How does a small helical protein grip a surface that mixes aromatic rings, exposed backbone and charges of both signs? Covering nonpolar groups is generally favorable, but any polar group that loses its water needs a new partner. That is the problem posed by this site on MraZ, a transcriptional regulator from Planctomycetaceae. All structures and outcomes here are computed predictions, not laboratory measurements.

Target sequence: MPLTGTFQRSLDDKQRLSLPKSFRDELVSEEAPELFLAPETDQSLSLFSADTFNRRAQRLEQDPAVQGRAKNYLRLYYSQAEQVEPDSQGRIRVPERLLKFAGVSQDVVLLGVNDHVELWDRARWESFLSEHSPAFDRLVSEAFS

Starting binder, 86 residues: SISIDLIFGAATYYIQMINRNKKGTEEFNRNLLKLLKKINEDDDVFKEMKKDYGEDLIEVFENAIKSGIKDKEVVEEMEKIIEKLQ

Here is the predicted structure of the unmutated complex.
């Protein structure tokens, strides 16, 4: 099932946020309950299931086109990822380092993006929408035509 | 046929656009209303939405009403969906 939808969240005093049920149901399995939170070049964070994170790492190792500079970039990217695990209430704690990277103070937006979740500072996400929403409206209209 | 995942994603997008804009939301409200009516009026769509998104739908729609969506038809359709999910 693809991850979809946009959810508003606020970090609590322990820097935790609750994952929506549909995200927990898709990302978390009993065999691999851990998730991976990684920084992106657009200053968002990506949250992966263990399966998706491992599959992306394997693509790096197995694709000869991903050599040289691209390989070094991906190596640094994945070395900056942190493992997180939802607690019994479905909350994840976001490490302080990653919050600072993403410029998040308290208000966040979670996005379902097919095979992963993105975490954005709310104000930055609203700026992104303001810039890009006309193209998105057209895509949604075409999907419902 | 339309994917329920696309319906859910589009609904959350339109709610977000309505909430962030102070004016000019008429088209967003109209498009959201179409999606909400599809959920309420198509039993197969409702069943699938409940199965995959039921808890999230309640949260998203309750928060949307609380945050001040003012279009009366939109609010009425959201309330119908919330009631049916419980």
């Amino acid at each position: 099932m693809p991850l979809t939808g946009t959810f508003q969240r606020s970090l609590d005093d322990k820097q935790r946020l609750s994952l929506p049920k549909s995200f927990r149901d898709e990302l978390v399995s009993e065999e691999a309950p851990e998730l991976f939170l990684a920084p992106e070049t657009d200053q968002s964070l990506s949250l992966f299931s263990a399966d998706t994170f491992n599959r992306r790492a394997q693509r790096l190792e197995q694709d000869p086109a991903v050599q040289g500079r691209a390989k070094n970039y991906l190596r640094l990217y994945y070395s900056q990822a942190e493992q997180v695990e939802p607690d019994s209430q479905g909350r994840i704690r976001v490490p302080e380092r990653l919050l600072k990277f993403a410029g998040v103070s308290q208000d966040v937006v979670l996005l379902g993006v097919n095979d992963h979740v993105e975490l954005w500072d709310r104000a930055r996400w609203e700026s992104f929408l303001s810039e890009h929403s006309p193209a998105f409206d057209r895509l949604v209209s075409e999907a419902f035509s | 046929s339309i994917s329920i995942d696309l319906i859910f994603g589009a609904a959350t997008y339109y709610i977000q656009m309505i909430n962030r804009n102070k004016k000019g939301t008429e088209e967003f409200n109209r498009n959201l209303l179409k999606l909400l009516k599809k959920i309420n009026e198509d039993d197969d769509v409702f069943k699938e939405m409940k199965k995959d998104y039921g808890e999230d739908l309640i949260e998203v729609f309750e928060n949307a009403i609380k945050s001040g969506i003012k279009d009366k038809e939109v609010v009425e359709e959201m309330e119908k969906i919330i009631e049916k999910l419980q």

Each design mutates the binder and is compared with the running best, initially the starting sequence.

## Position 55

If E55→I went into the binder, would the complex be more or less stable?

Less stable, by prediction. In the binder's third helix, E55 lies against target K21. The isoleucine variant has no reliably modelled placement, so its contacts are unknown, though losing a negative charge beside a lysine may matter. E55 stays.

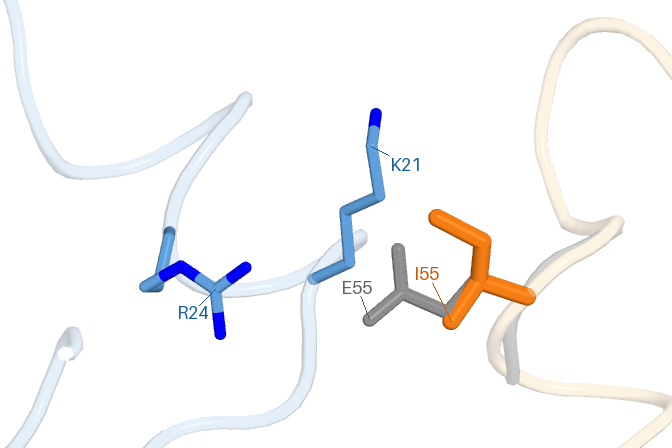
E55→I overlaid on the earlier pose near target K21 and R24, with the old side chain gray, the new orange and target residues blue. Dashes in these pictures mark polar contacts in a single prediction; a bond that most other predictions lack is treated as absent in the text.

## Positions 28 and 52

Does the variant with F28→Y and D52→R gain or lose affinity?

It gains a great deal of predicted affinity. In the binder's second helix, F28 only grazes target D137, whereas tyrosine adds a hydroxyl and hydrogen-bonds to it. In the third helix, D52 touches target M1. Arginine keeps that contact, reaches target S22, hydrogen-bonds to the P2 backbone and forms a salt bridge with E26. Either mutation could account for the gain, and both enter the running best.

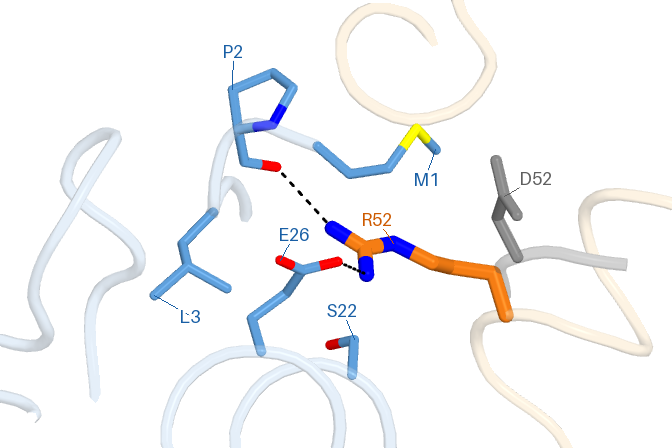
D52→R with target M1, P2, L3, S22 and E26.

## Arginine at 59

Does E59→R compromise recognition of the target?

Yes, predicted recognition suffers badly. E59, in the binder's third helix, forms a salt bridge with target R9. The variant cannot be placed with confidence, plausibly because two positive charges would now face each other. E59 is retained.

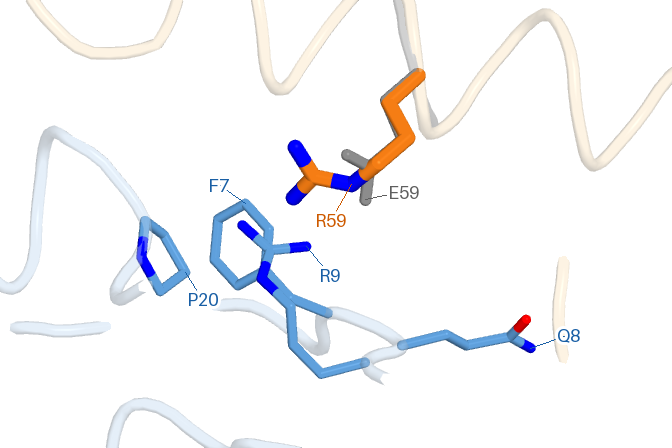
E59→R overlaid on the earlier pose near target F7, Q8, R9 and P20.

## Position 16

Would Q16→N be a gain or a loss for binding?

A large predicted loss. From the binder's first helix, Q16 hydrogen-bonds to target T6 and W125 and rests against L129. Asparagine bonds to target Q8 instead. It carries the same amide on a chain one carbon shorter, which suggests that reach matters here. Q16 stays.

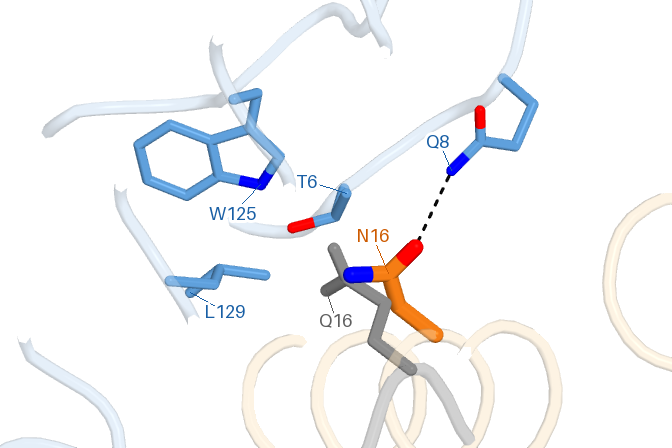
Q16→N with target T6, Q8, W125 and L129.

## Asparagine at 59

After E59→N, how well does this binder bind?

It is predicted to bind far less well. The salt bridge to target R9 disappears, and asparagine finds no lasting contact. Since a neutral residue fares badly as well as a positive one, the attraction itself probably matters. The binder keeps E59.

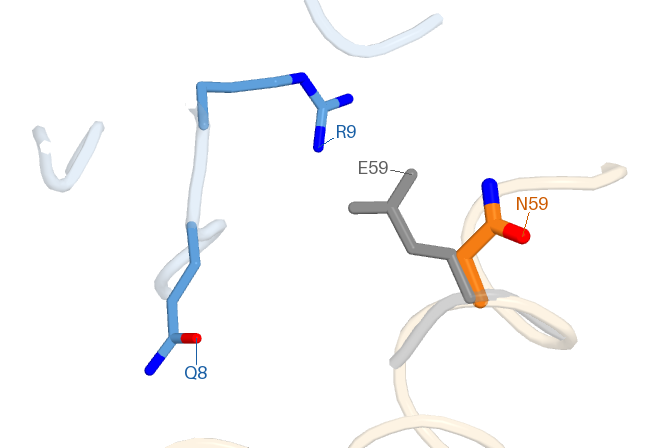
E59→N with target Q8 and R9.

## Positions 4 and 20

Do I4→N and R20→T together weaken binding?

Yes, predicted binding falls sharply. Both sit in the binder's first helix, where neither residue at position 4 holds a target contact. Binder R20 hydrogen-bonds to target S130, while threonine touches E126 instead. The binder shifts, and its A10 leaves target F144. The blame cannot be divided between the mutations, and neither is kept.

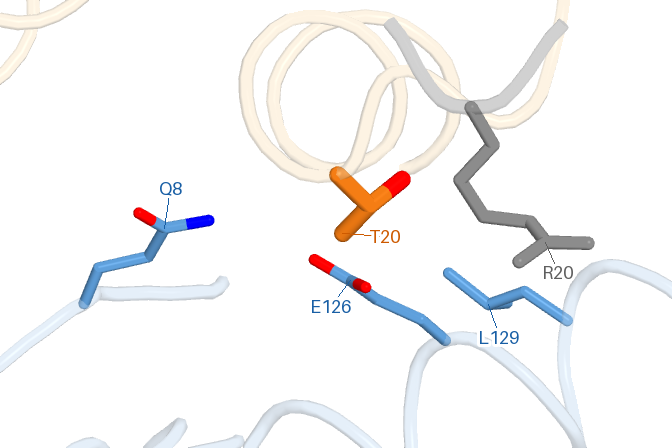
R20→T near target Q8, E126 and L129, with the old binder overlaid on the new pose.

## Isoleucine at 20

With R20→I in the binder, would the complex be more or less stable?

More stable, as modelled. Isoleucine gives up the hydrogen bond to target S130 and settles against E126 and L129. A nonpolar side chain may suit this leucine and the carbon portion of the glutamate. Elsewhere, binder I2 regains contact with target F144. I20 joins the running best.

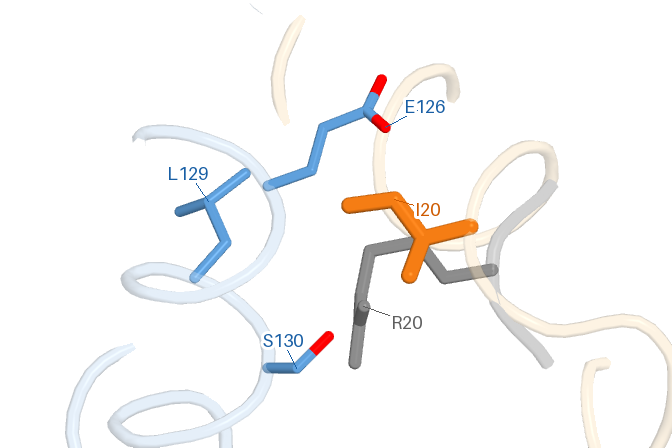
R20→I with target E126, L129 and S130.

## Positions 5 and 9

Does the variant with D5→M and G9→T gain or lose affinity?

It loses predicted affinity. In the binder's first helix, methionine keeps D5's contact with target P2 and adds T4. Binder G9 skims target T4 and G5, but threonine makes no stable contact. Binder F8 and T12 also lose touch with target T4 and G5, respectively. Added bulk may hold the helix away, though either mutation could be responsible. Both are dropped.

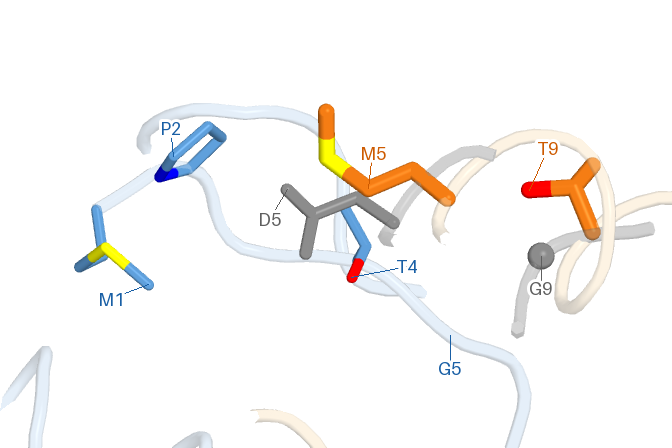
D5→M and G9→T with target M1, P2, T4 and G5.

## Position 2

Does I2→L compromise recognition of the target?

No, predicted recognition is about the same. Either side chain in this binder loop rests on target F144, as seems reasonable for nonpolar residues of equal size. The running best keeps I2.

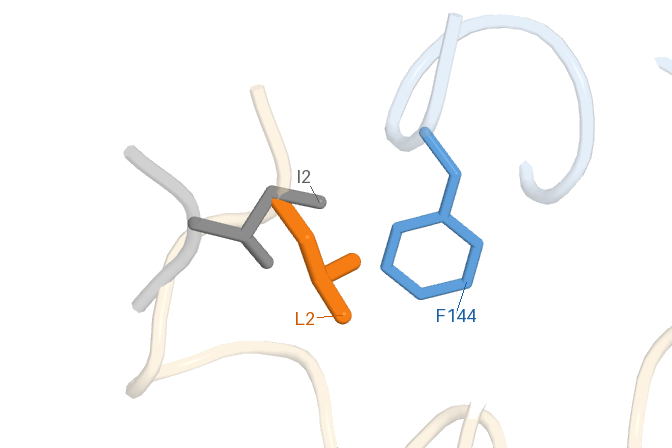
I2→L with target F144.

## Position 29

Would N29→T be a gain or a loss for binding?

Neither, by prediction. This position in the binder's second helix makes no persistent target contact with either residue, which probably explains its indifference. N29 stays.

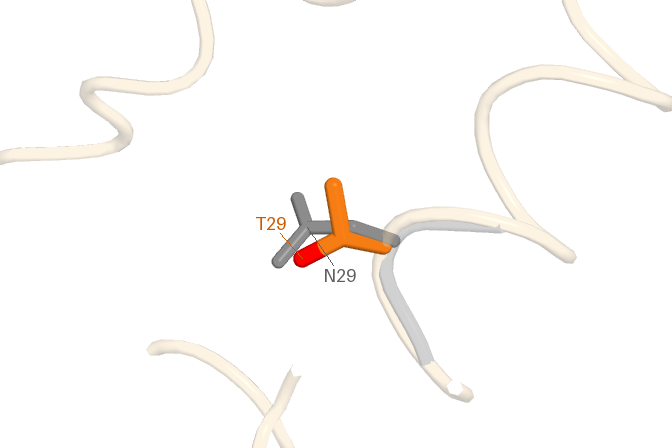
N29→T, with no target residue near enough to draw.

## Position 53

After Y53→I, how well does this binder bind?

Much less well, the prediction says. Y53, in the binder's third helix, lies against target S22, and the variant has no dependable placement. That contact alone hardly explains so large a loss, although isoleucine lacks both the ring and the hydroxyl. Y53 is retained.

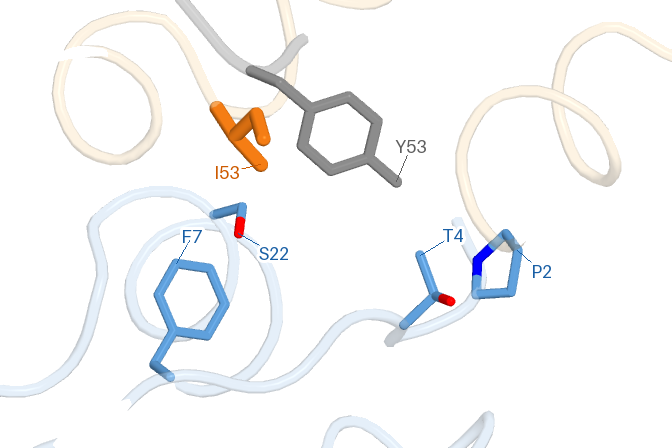
Y53→I overlaid on the earlier pose near target P2, T4, F7 and S22.

## Asparagine at 9

Does G9→N weaken binding?

Yes, modelled binding weakens. Where glycine only brushes the target, asparagine hydrogen-bonds to its T4 and the backbone of G5. Yet binder F8 and T12 again lose their contacts with those residues, as in the design containing G9→T. A side chain here may cost its neighbors more than it contributes. G9 stays.

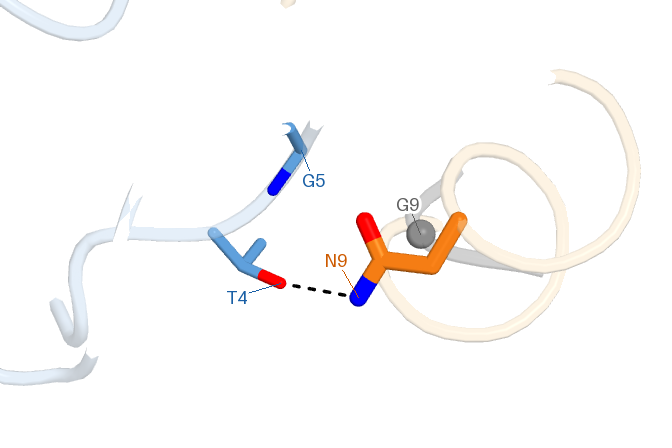
G9→N with target T4 and G5.

## Leucine at 10

If A10→L went into the binder, would the complex be more or less stable?

It is predicted to be more stable. From the binder's first helix, alanine touches only target F144, while leucine reaches both F136 and F144. Covering these rings seems to outweigh the contacts that binder Y13 and Y14 lose with target V140. L10 enters the running best.

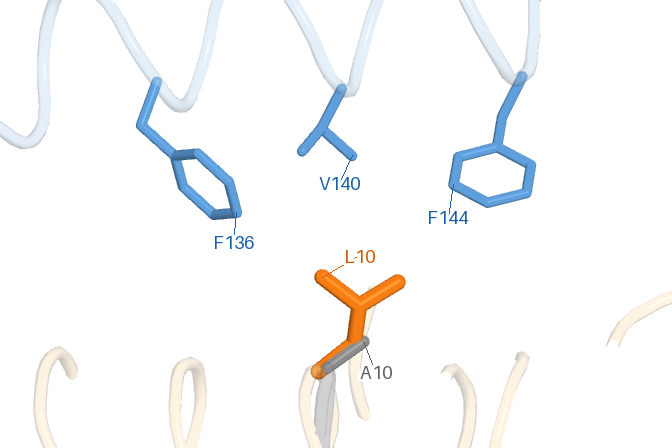
A10→L with target F136, V140 and F144.

## Isoleucine at 10

Does the L10→I variant gain or lose affinity?

Its predicted affinity drops steeply. Isoleucine keeps target F144 but exchanges F136 for V140. The binder shifts, and its F8 leaves target F7. Isoleucine matches leucine in size but branches nearer the backbone, so shape is the likely cause. L10 stays.

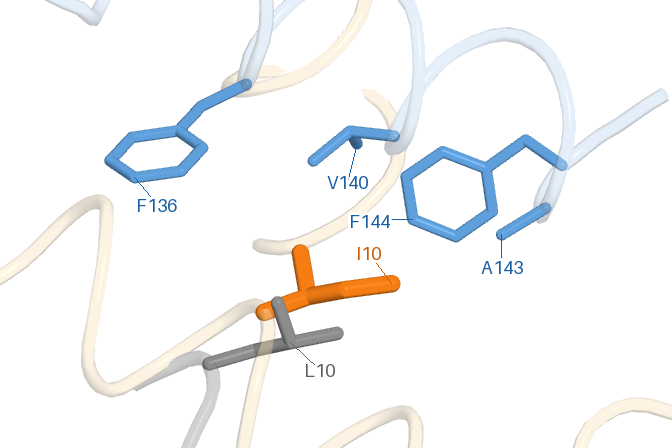
L10→I with target F136, V140, A143 and F144.

## Positions 13 and 56

Do Y13→M and D56→Y together compromise recognition?

Yes, severely, according to the prediction. Y13, in the binder's first helix, touches target L129 and F136 and hydrogen-bonds to D137. D56, in its third helix, touches target F7 and hydrogen-bonds to the S22 side chain and the backbone of K21 and S22. The variant cannot be placed reliably, and disrupting either network could be the reason. Neither mutation is kept.

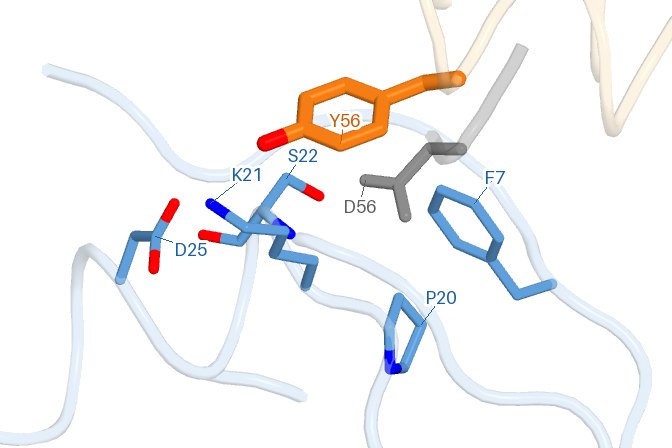
D56→Y overlaid on the earlier pose near target F7, P20, K21, S22 and D25.

## Threonine at 56

Would D56→T be a gain or a loss for binding?

A large computed loss. Threonine still touches target F7 but makes none of aspartate's hydrogen bonds to K21 and S22. A carboxylate is well suited to accepting bonds from backbone NH groups at the start of a helix, and a hydroxyl apparently cannot substitute. D56 stays.

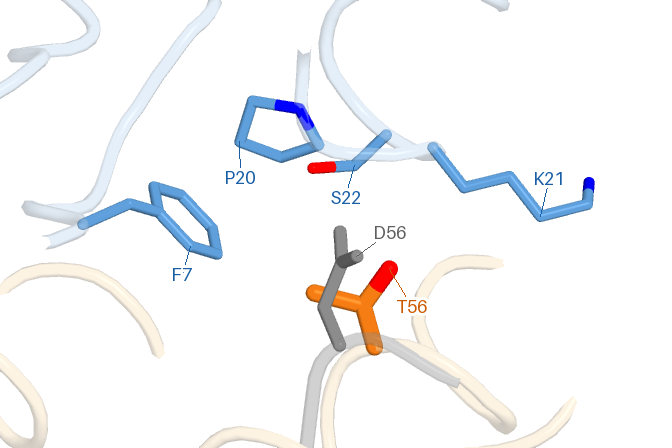
D56→T with target F7, P20, K21 and S22.

## What the target wants

The best design overall carries A10→L, R20→I, F28→Y and D52→R. It is predicted to bind far better than the starting sequence, with a confidently modelled interface.

Its sequence: SISIDLIFGLATYYIQMININKKGTEEYNRNLLKLLKKINEDDDVFKEMKKRYGEDLIEVFENAIKSGIKDKEVVEEMEKIIEKLQ

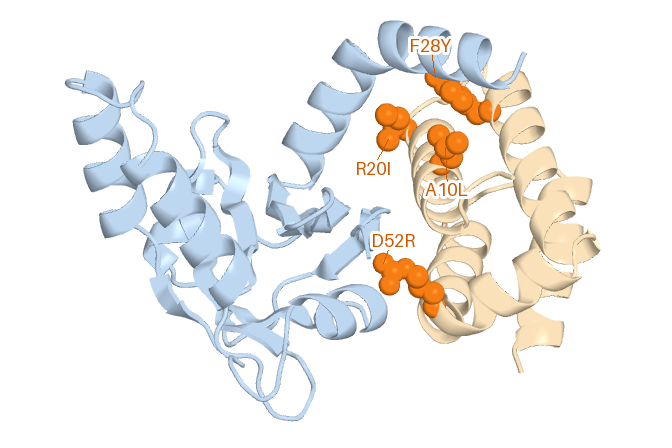
The whole final complex, with the target pale blue, the binder pale orange and side chains that differ from the start as orange spheres.

The predictions favor nonpolar side chains along the target's C-terminal helices: leucine at binder position 10 against F136 and F144, isoleucine at 20 against E126 and L129, and either at 2 against F144.

They also favor well-matched polar partners: binder Q16 for target T6 and W125, binder D56 for target K21 and S22, and binder E59 for target R9. Binder Y28 and R52, tested only together, pair with target D137 and E26. Binder Y13 also bonds to D137, though its contribution is not isolated.

They disfavor removing the acid at binder position 55, 56 or 59, shortening the amide at 16, placing isoleucine at 10 or 53, and probably adding bulk at 9, even when that brings new hydrogen bonds.